Tuning a nanobody against the endoribonuclease YbeY

Our target was YbeY from Mycoplasmopsis pulmonis, a member of a bacterial endoribonuclease family involved in ribosomal RNA maturation. The site spanned helices, strands and a loop, with many aromatic and aliphatic side chains and some charged ones among them.

Here is the target: MNIINITNKSNFRFMYKKEFLKIMDIIQEKFNFKKRISVDLLITDNKEVRENNLLYRNVDKETDVLSFPFGDPDFFDHLDFIPLGSIIISHEKIVAQALEFNHSKKREFCYLFTHSLLHLLGYDHKEEDEEKIMNQYTKEIVEKLNIYR

And here is the starting nanobody: QVQLVESGGGLVQPGGSLRLSCAASGFPVSRFTMTWVRQAPGKGPEWIATITMLGTPLYDDSTKGRFTISRDNAKNTLYLQMTSLKPEDTALYYCAKPKDPGIIPRSLDDYYRGPGTQVTVSS

This is the structural model for those sequences.
Amino acid sequence: MNIINITNKSNFRFMYKKEFLKIMDIIQEKFNFKKRISVDLLITDNKEVRENNLLYRNVDKETDVLSFPFGDPDFFDHLDFIPLGSIIISHEKIVAQALEFNHSKKREFCYLFTHSLLHLLGYDHKEEDEEKIMNQYTKEIVEKLNIYR
Amino acid sequence: QVQLVESGGGLVQPGGSLRLSCAASGFPVSRFTMTWVRQAPGKGPEWIATITMLGTPLYDDSTKGRFTISRDNAKNTLYLQMTSLKPEDTALYYCAKPKDPGIIPRSLDDYYRGPGTQVTVSS
């Protein structure tokens, strides 16, 4: 079973752990990981995400998600799992985006979590072609969960 | 300037305990992912434990339950508490910090590391 370590520093009732684990299962299969994968996840607010964005990336702005890979794969060869990284999510920003885009909260959380996992794997949307690939993979994975809108 | 200095190693009998320290400067240890690595003679580096930037401890299966990673914000120090030590735990132990938390490290060269502290477990 893949591992997700969730810390919720907010009063938001986070109800998507099962969906996030299914996304991790799909990622594990799609990228042919032979071992369990793990992430740690912080659910928090816009203020804390802005503070972390400044501390780690020198960008004093709100964002919906930050992701930080752990990853020297040679360090993890002797483990029975692969720790991918840390993900920090603003529930406030995601709920606002769900309303703005006319998506369910479940769909928006799952979409952004999938996108964050791809970032931990080294996909980058700085180039248009990589962004299209990331968006395509994200759409495919979310559709496997039957989360369309 | 990032600097890491390990201490607390030494000679210990099997079943004994040691507490390793990693004194850090140039960054707040509590805000960054920190890792303990060991290397025995003739072997490659072996990842032992990580405490993530979110405070989550991760352990190698062979040391799980015997080793505990922790940190002290006031002293800006990372710790590895080792118990039930075995001869196979004999190695040079060092702490490491990824140079850029936003980029996947690809080798040990992508980490800051200290010179290490020797742990020898022998009768």
């Amino acid at each position: 079973m893949n591992i997700i370590n969730i810390t919720n520093k907010s009063n938001f009732r986070f109800m998507y752990k099962k969906e996030f684990l299914k996304i991790m299962d799909i990622i594990q299969e799609k990228f042919n990981f032979k071992k369990r994968i793990s992430v740690d996840l912080l659910i928090t607010d816009n203020k804390e995400v802005r503070e972390n964005n400044l501390l780690y990336r020198n960008v004093d702005k709100e964002t919906d998600v930050l992701s930080f890979p752990f990853g020297d794969p040679d360090f993890f060869d002797h483990l029975d799992f692969i720790p991918l990284g840390s993900i920090i999510i603003s529930h406030e920003k995601i709920v606002a985006q769900a309303l703005e885009f006319n998506h369910s909260k479940k769909r928006e959380f799952c979409y952004l979590f999938t996108h964050s996992l791809l970032h931990l794997l080294g996909y980058d949307h700085k180039e248009e072609d990589e962004e299209k690939i990331m968006n395509q993979y994200t759409k495919e994975i979310v559709e496997k969960l039957n989360i369309y809108r | 300037q990032v600097q890491l200095v390990e201490s607390g190693g030494g000679l210990v009998q099997p079943g004994g305990s040691l507490r390793l320290s990693c004194a850090a400067s140039g960054f707040p240890v509590s805000r960054f992912t920190m890792t303990w690595v060991r290397q025995a003679p003739g072997k490659g580096p072996e990842w032992i434990a990580t405490i993530t930037m979110l405070g989550t401890p991760l352990y190698d299966d062979s040391t799980k339950g015997r080793f505990t990673i922790s940190r002290d914000n006031a002293k800006n120090t990372l710790y590895l508490q080792m118990t039930s030590l075995k001869p196979e735990d004999t190695a040079l132990y060092y702490c490491a910090k990824p140079k850029d938390p936003g980029i996947i490290p690809r080798s040990l060269d992508d980490y800051y590391r200290g010179p290490g502290t020797q742990v020898t477990v022998s009768s």

The structures and shifts in binding that follow all came from computation, with nothing measured at the bench. Residues are numbered sequentially along each chain, without an antibody numbering scheme.

At the outset, the binder's CDR1 lay against target L55 and Y56. CDR2 covered the strands around target D40 and S86 and reached F70, while CDR3 and part of the framework met the target stretch from P69 to L79. Each round made one mutation in the best binder so far, which we'll call the current lead.

Round 1. We began with R31->K in CDR1, which ranked about the same as the starting design. Arginine had hydrogen-bonded to target N52, rested against L55 and made a backbone hydrogen bond with Y56. Lysine kept the last two interactions and lost the first, suggesting that the N52 bond mattered little here. Arginine stayed.

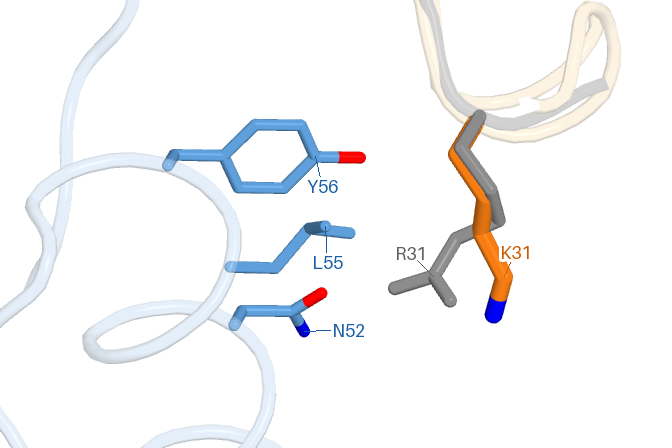
Binder R31->K beside target N52, L55 and Y56, with the old side chain gray, the new one orange and target residues blue. In every panel, a dashed line is a polar contact in that particular model; some don't hold up in repeat predictions, and the text doesn't count them.

Round 2. I104->R, in CDR3, ranked better. Like isoleucine, arginine lay against target P69 and G71, but it also reached L121 and hydrogen-bonded to the backbone of L120 and L121. A long side chain tipped with hydrogen-bond donors suits exposed backbone carbonyls, which may have helped in this particular design. The mutation was carried forward.

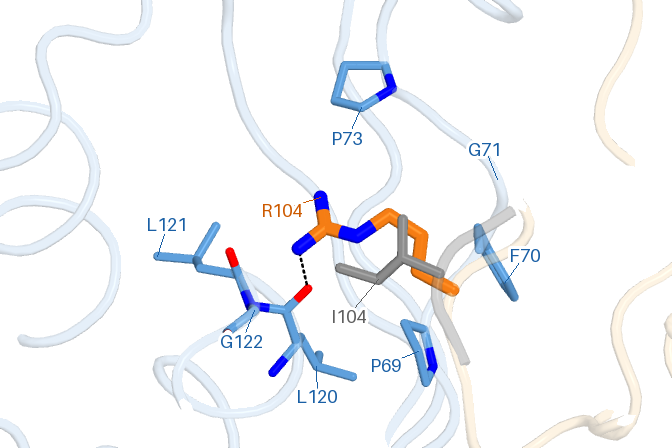
Binder I104->R among target P69, F70, G71, P73, L120, L121 and G122.

Round 3. With G102->M, also in CDR3, the design ranked slightly better. Glycine had only grazed target S67, F68 and P69, whereas methionine settled against Y56, R57, L66 and F68. Its flexible, nonpolar chain plausibly suited that patch, though the benefit was small for so much new contact. This became the current lead.

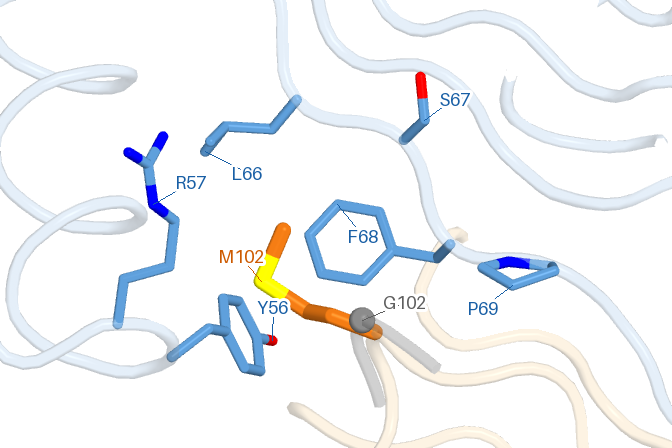
Binder G102->M with target Y56, R57 and L66 through P69.

Round 4. Moving to CDR2, M53->I left the ranking essentially unchanged. Methionine had touched target Y56, F68, S86 and I88, and the shorter, branched isoleucine kept only the aromatic pair. Meanwhile, binder R104 gained a salt bridge with target D72 and contacts with L121, possibly offsetting the loss. The mutation was set aside.

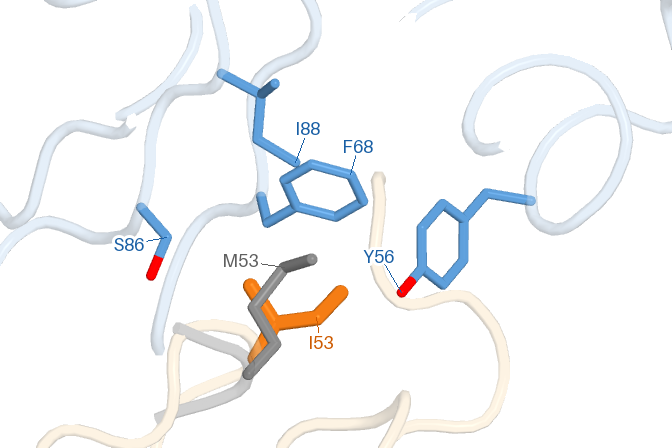
Binder M53->I with target Y56, F68, S86 and I88.

Round 5. I103->F in CDR3 ranked level with the current lead. Isoleucine had scarcely reached target P69, and phenylalanine leaned on K126 instead. A ring against a flexible lysine at the edge of the site probably had little to offer, and isoleucine was retained.

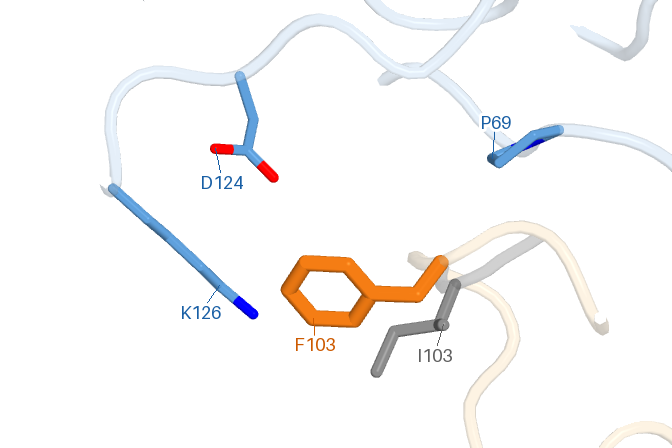
Binder I103->F near target P69, D124 and K126.

Round 6. Back in CDR2, M53->W ranked far worse. Tryptophan touched target L42 and hydrogen-bonded to Y56, but gave up methionine's contacts with F68, S86 and I88. Notice that its neighbors suffered too: binder T52 lost its packing against target D40, and binder L54 lost target L41 and S86. The bulky indole seems to have disturbed the seating of CDR2 on the strands. It was discarded.

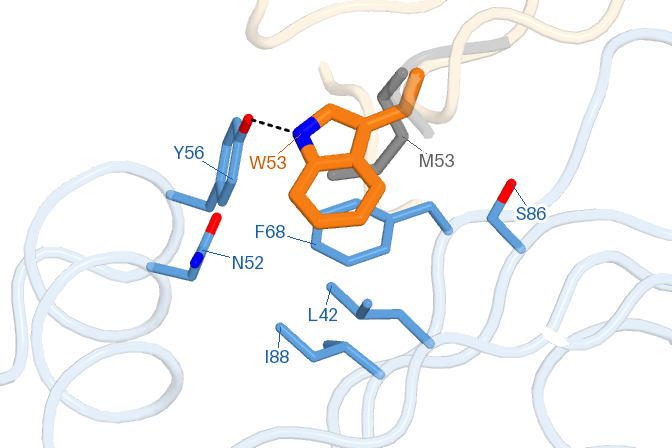
Binder M53->W among target L42, N52, Y56, F68, S86 and I88.

Round 7. The CDR3 mutation S107->E ranked worse and was dropped. Neither serine nor glutamate made lasting contact with the target. Elsewhere, binder T33 and T50 gained contact with target F70, while binder T52 lost packing against both D40 and F70. Extra negative charge near target D72 might have been unwelcome, but no direct contact explained the result.

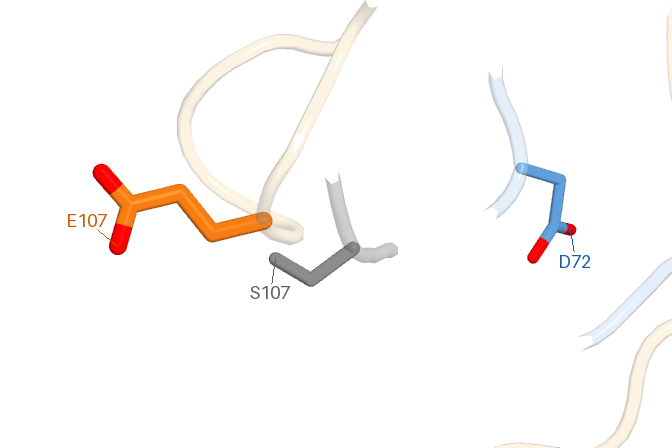
Binder S107->E and target D72.

Round 8. P105->G, in CDR3, made no real difference to the ranking. Proline's contact with target G71 disappeared, but the hydrogen bond between this residue's backbone and that of target D72 survived, as it needs no side chain. That bond, along with new ones from binder R104 to the backbone of target G71 and L84, may have cushioned the change. Proline stayed.

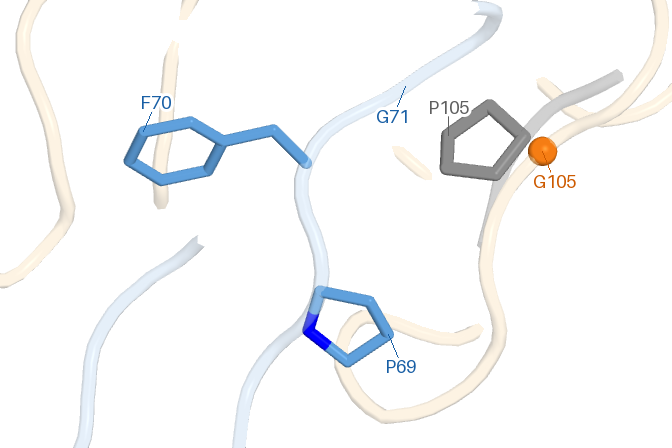
Binder P105->G beside target P69, F70 and G71.

Round 9. Near the end of CDR3, Y111->T ranked worse. Tyrosine had only brushed target G71 and F75 in the current lead, and threonine made no persistent contact. However, binder P105 also lost its contact with target G71 and its backbone bond with D72. The large ring may therefore have helped hold CDR3 against the target loop. Tyrosine was kept.

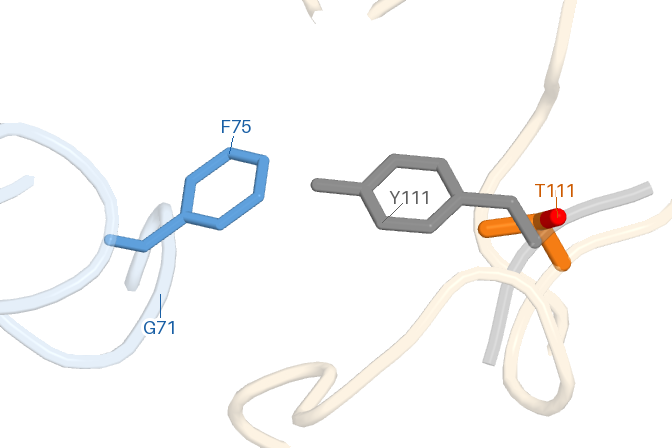
Binder Y111->T with target G71 and F75.

Round 10. M102->R ranked about the same as the current lead. Of methionine's target partners, Y56, R57, L66 and F68, arginine retained only R57, while binder R104 picked up contacts with target F70 and L121. Nonpolar packing at this CDR3 position was apparently dispensable, but with no gain from the swap, methionine remained.

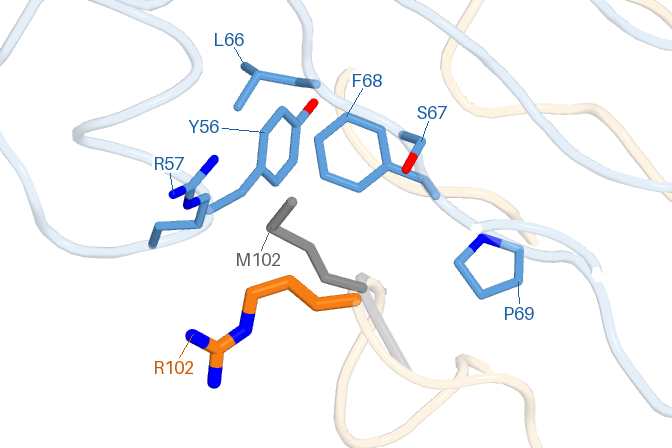
Binder M102->R with target Y56, R57 and L66 through P69.

Round 11. Next came M53->L in CDR2, which ranked slightly better and became the current lead. Leucine kept target F68 and S86 while letting go of Y56 and I88, so added contact cannot explain the result. Perhaps leucine, less flexible than methionine and branched farther from the backbone than isoleucine, fitted this space more comfortably.

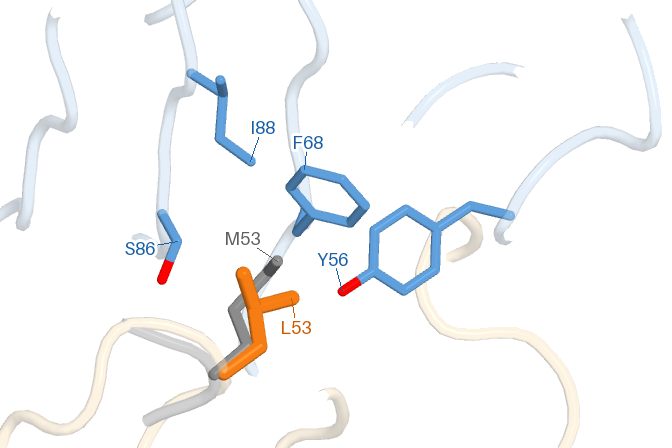
Binder M53->L with target Y56, F68, S86 and I88.

Round 12. M102->G restored the original CDR3 residue, and the ranking held steady. Methionine's packing against target Y56, R57, L66 and F68 gave way to glancing contacts with S67, F68, P69 and H119. Binder L53 now reached target Y56, possibly covering part of the gap. Methionine was carried on, although it seemed to contribute little in this background.

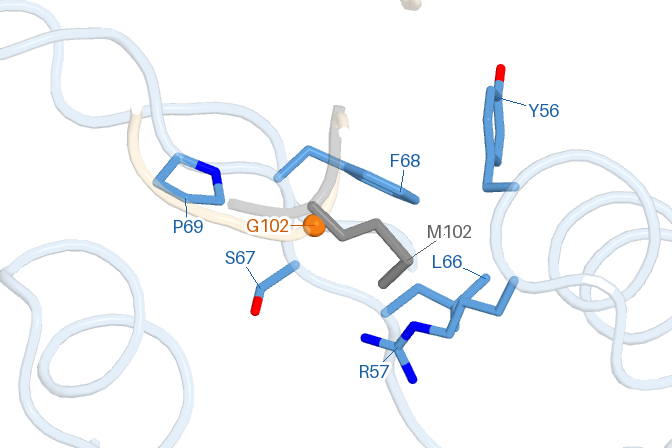
Binder M102->G with target Y56, R57 and L66 through P69.

Round 13. Another CDR3 reversion, R104->I, ranked on a par with the current lead. By this stage arginine simply rested against target P69 and G71, without its earlier hydrogen bonds to L120 and L121. Isoleucine made the same contacts and added target G122. Arginine's advantage in round 2 thus appeared to depend on the surrounding design. The current lead kept R104.

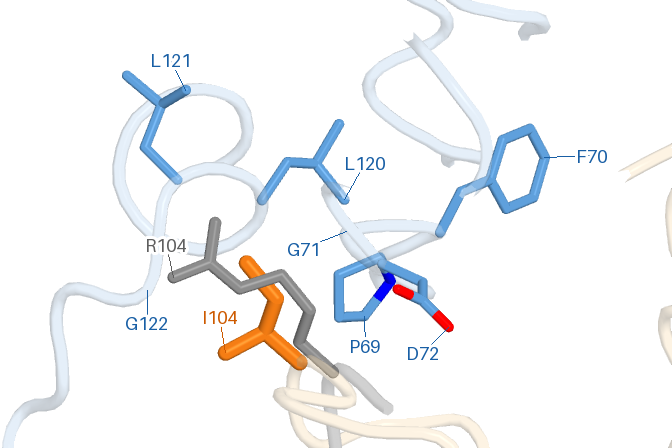
Binder R104->I among target P69 through D72 and L120 through G122.

Round 14. L58->F, in CDR2, ranked better. Leucine had touched target F70, F81 and P83, and phenylalanine kept these while extending to F76 and L79, which binder W47 relinquished. Binder D61 also gained a backbone-to-backbone hydrogen bond with target H78, and binder Y111 met target F75. The larger ring likely filled this phenylalanine-rich hydrophobic patch more completely. It was carried forward.

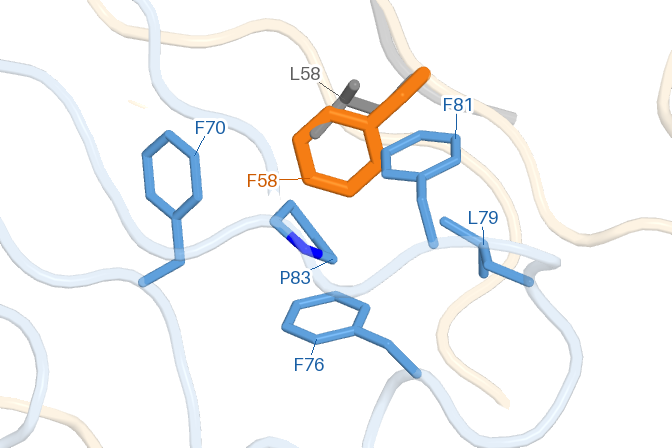
Binder L58->F among target F70, F76, L79, F81 and P83.

Round 15. In CDR1, R31->W ranked worse and was not kept. Tryptophan preserved the contact with target L55 and the backbone bond with Y56, and added packing against Y56, but lost the hydrogen bond to N52. Recall that lysine had lost that bond harmlessly, so bulk or the missing positive charge is a likelier cause. Farther away, binder T56 lost packing against target D40, and binder D61 lost its hold on target H78.

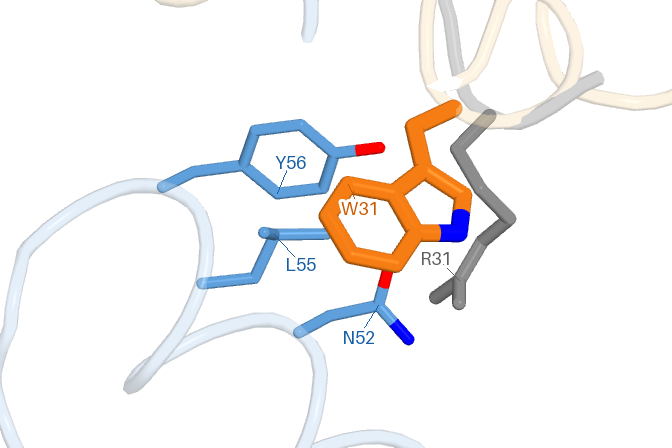
Binder R31->W beside target N52, L55 and Y56.

Round 16. Reverting the CDR2 residue with L53->M ranked worse, so leucine stayed. Leucine had been touching only target F68, whereas methionine also reached Y56, S86 and I88. Yet contacts vanished elsewhere: binder T33, T56 and F58 lost packing against target F70, D40 and F76, respectively. In agreement with round 11, leucine appeared the better fit, perhaps because it let the surrounding residues settle.

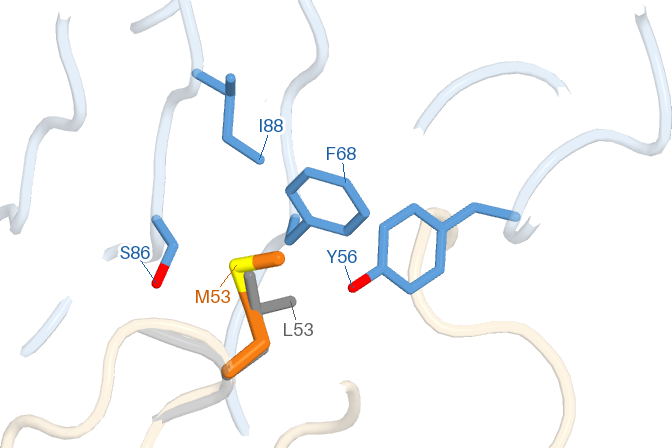
Binder L53->M with target Y56, F68, S86 and I88.

That left the design from round 14 as the best overall. It carried M53->L/L58->F/G102->M/I104->R and ranked far better than the start, with a confidently predicted interface.

Here is its sequence: QVQLVESGGGLVQPGGSLRLSCAASGFPVSRFTMTWVRQAPGKGPEWIATITLLGTPFYDDSTKGRFTISRDNAKNTLYLQMTSLKPEDTALYYCAKPKDPMIRPRSLDDYYRGPGTQVTVSS

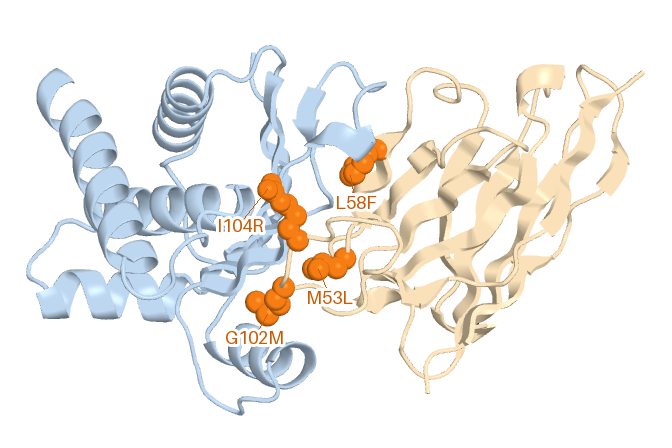
The whole final complex, with the target pale blue, the binder pale orange and the side chains of M53->L/L58->F/G102->M/I104->R as orange spheres.

So what does this target want from a binder? The predictions favor well-fitted hydrophobic side chains in CDR2: phenylalanine at 58 for the target patch of F70, F76, L79, F81 and P83, and leucine at 53 against target F68. Around them, binder L54 covered the target strands, and binder T52 and T56 hydrogen-bonded to target D40, although these positions were never varied. The predictions also favor arginine or lysine at binder 31, beside target L55 and Y56, and tyrosine over threonine at binder 111, near target F75.

Binder M102 and R104 helped when introduced, but each could later be reverted individually without a clear cost, and positions 103 and 105 tolerated the changes tried. The substitutions to avoid in the binder are tryptophan at 53 above all, then tryptophan at 31, glutamate at 107 and threonine at 111. For predicted binding at this site, a side chain that fits alongside its neighbors seems to matter more than one that simply touches more of the target.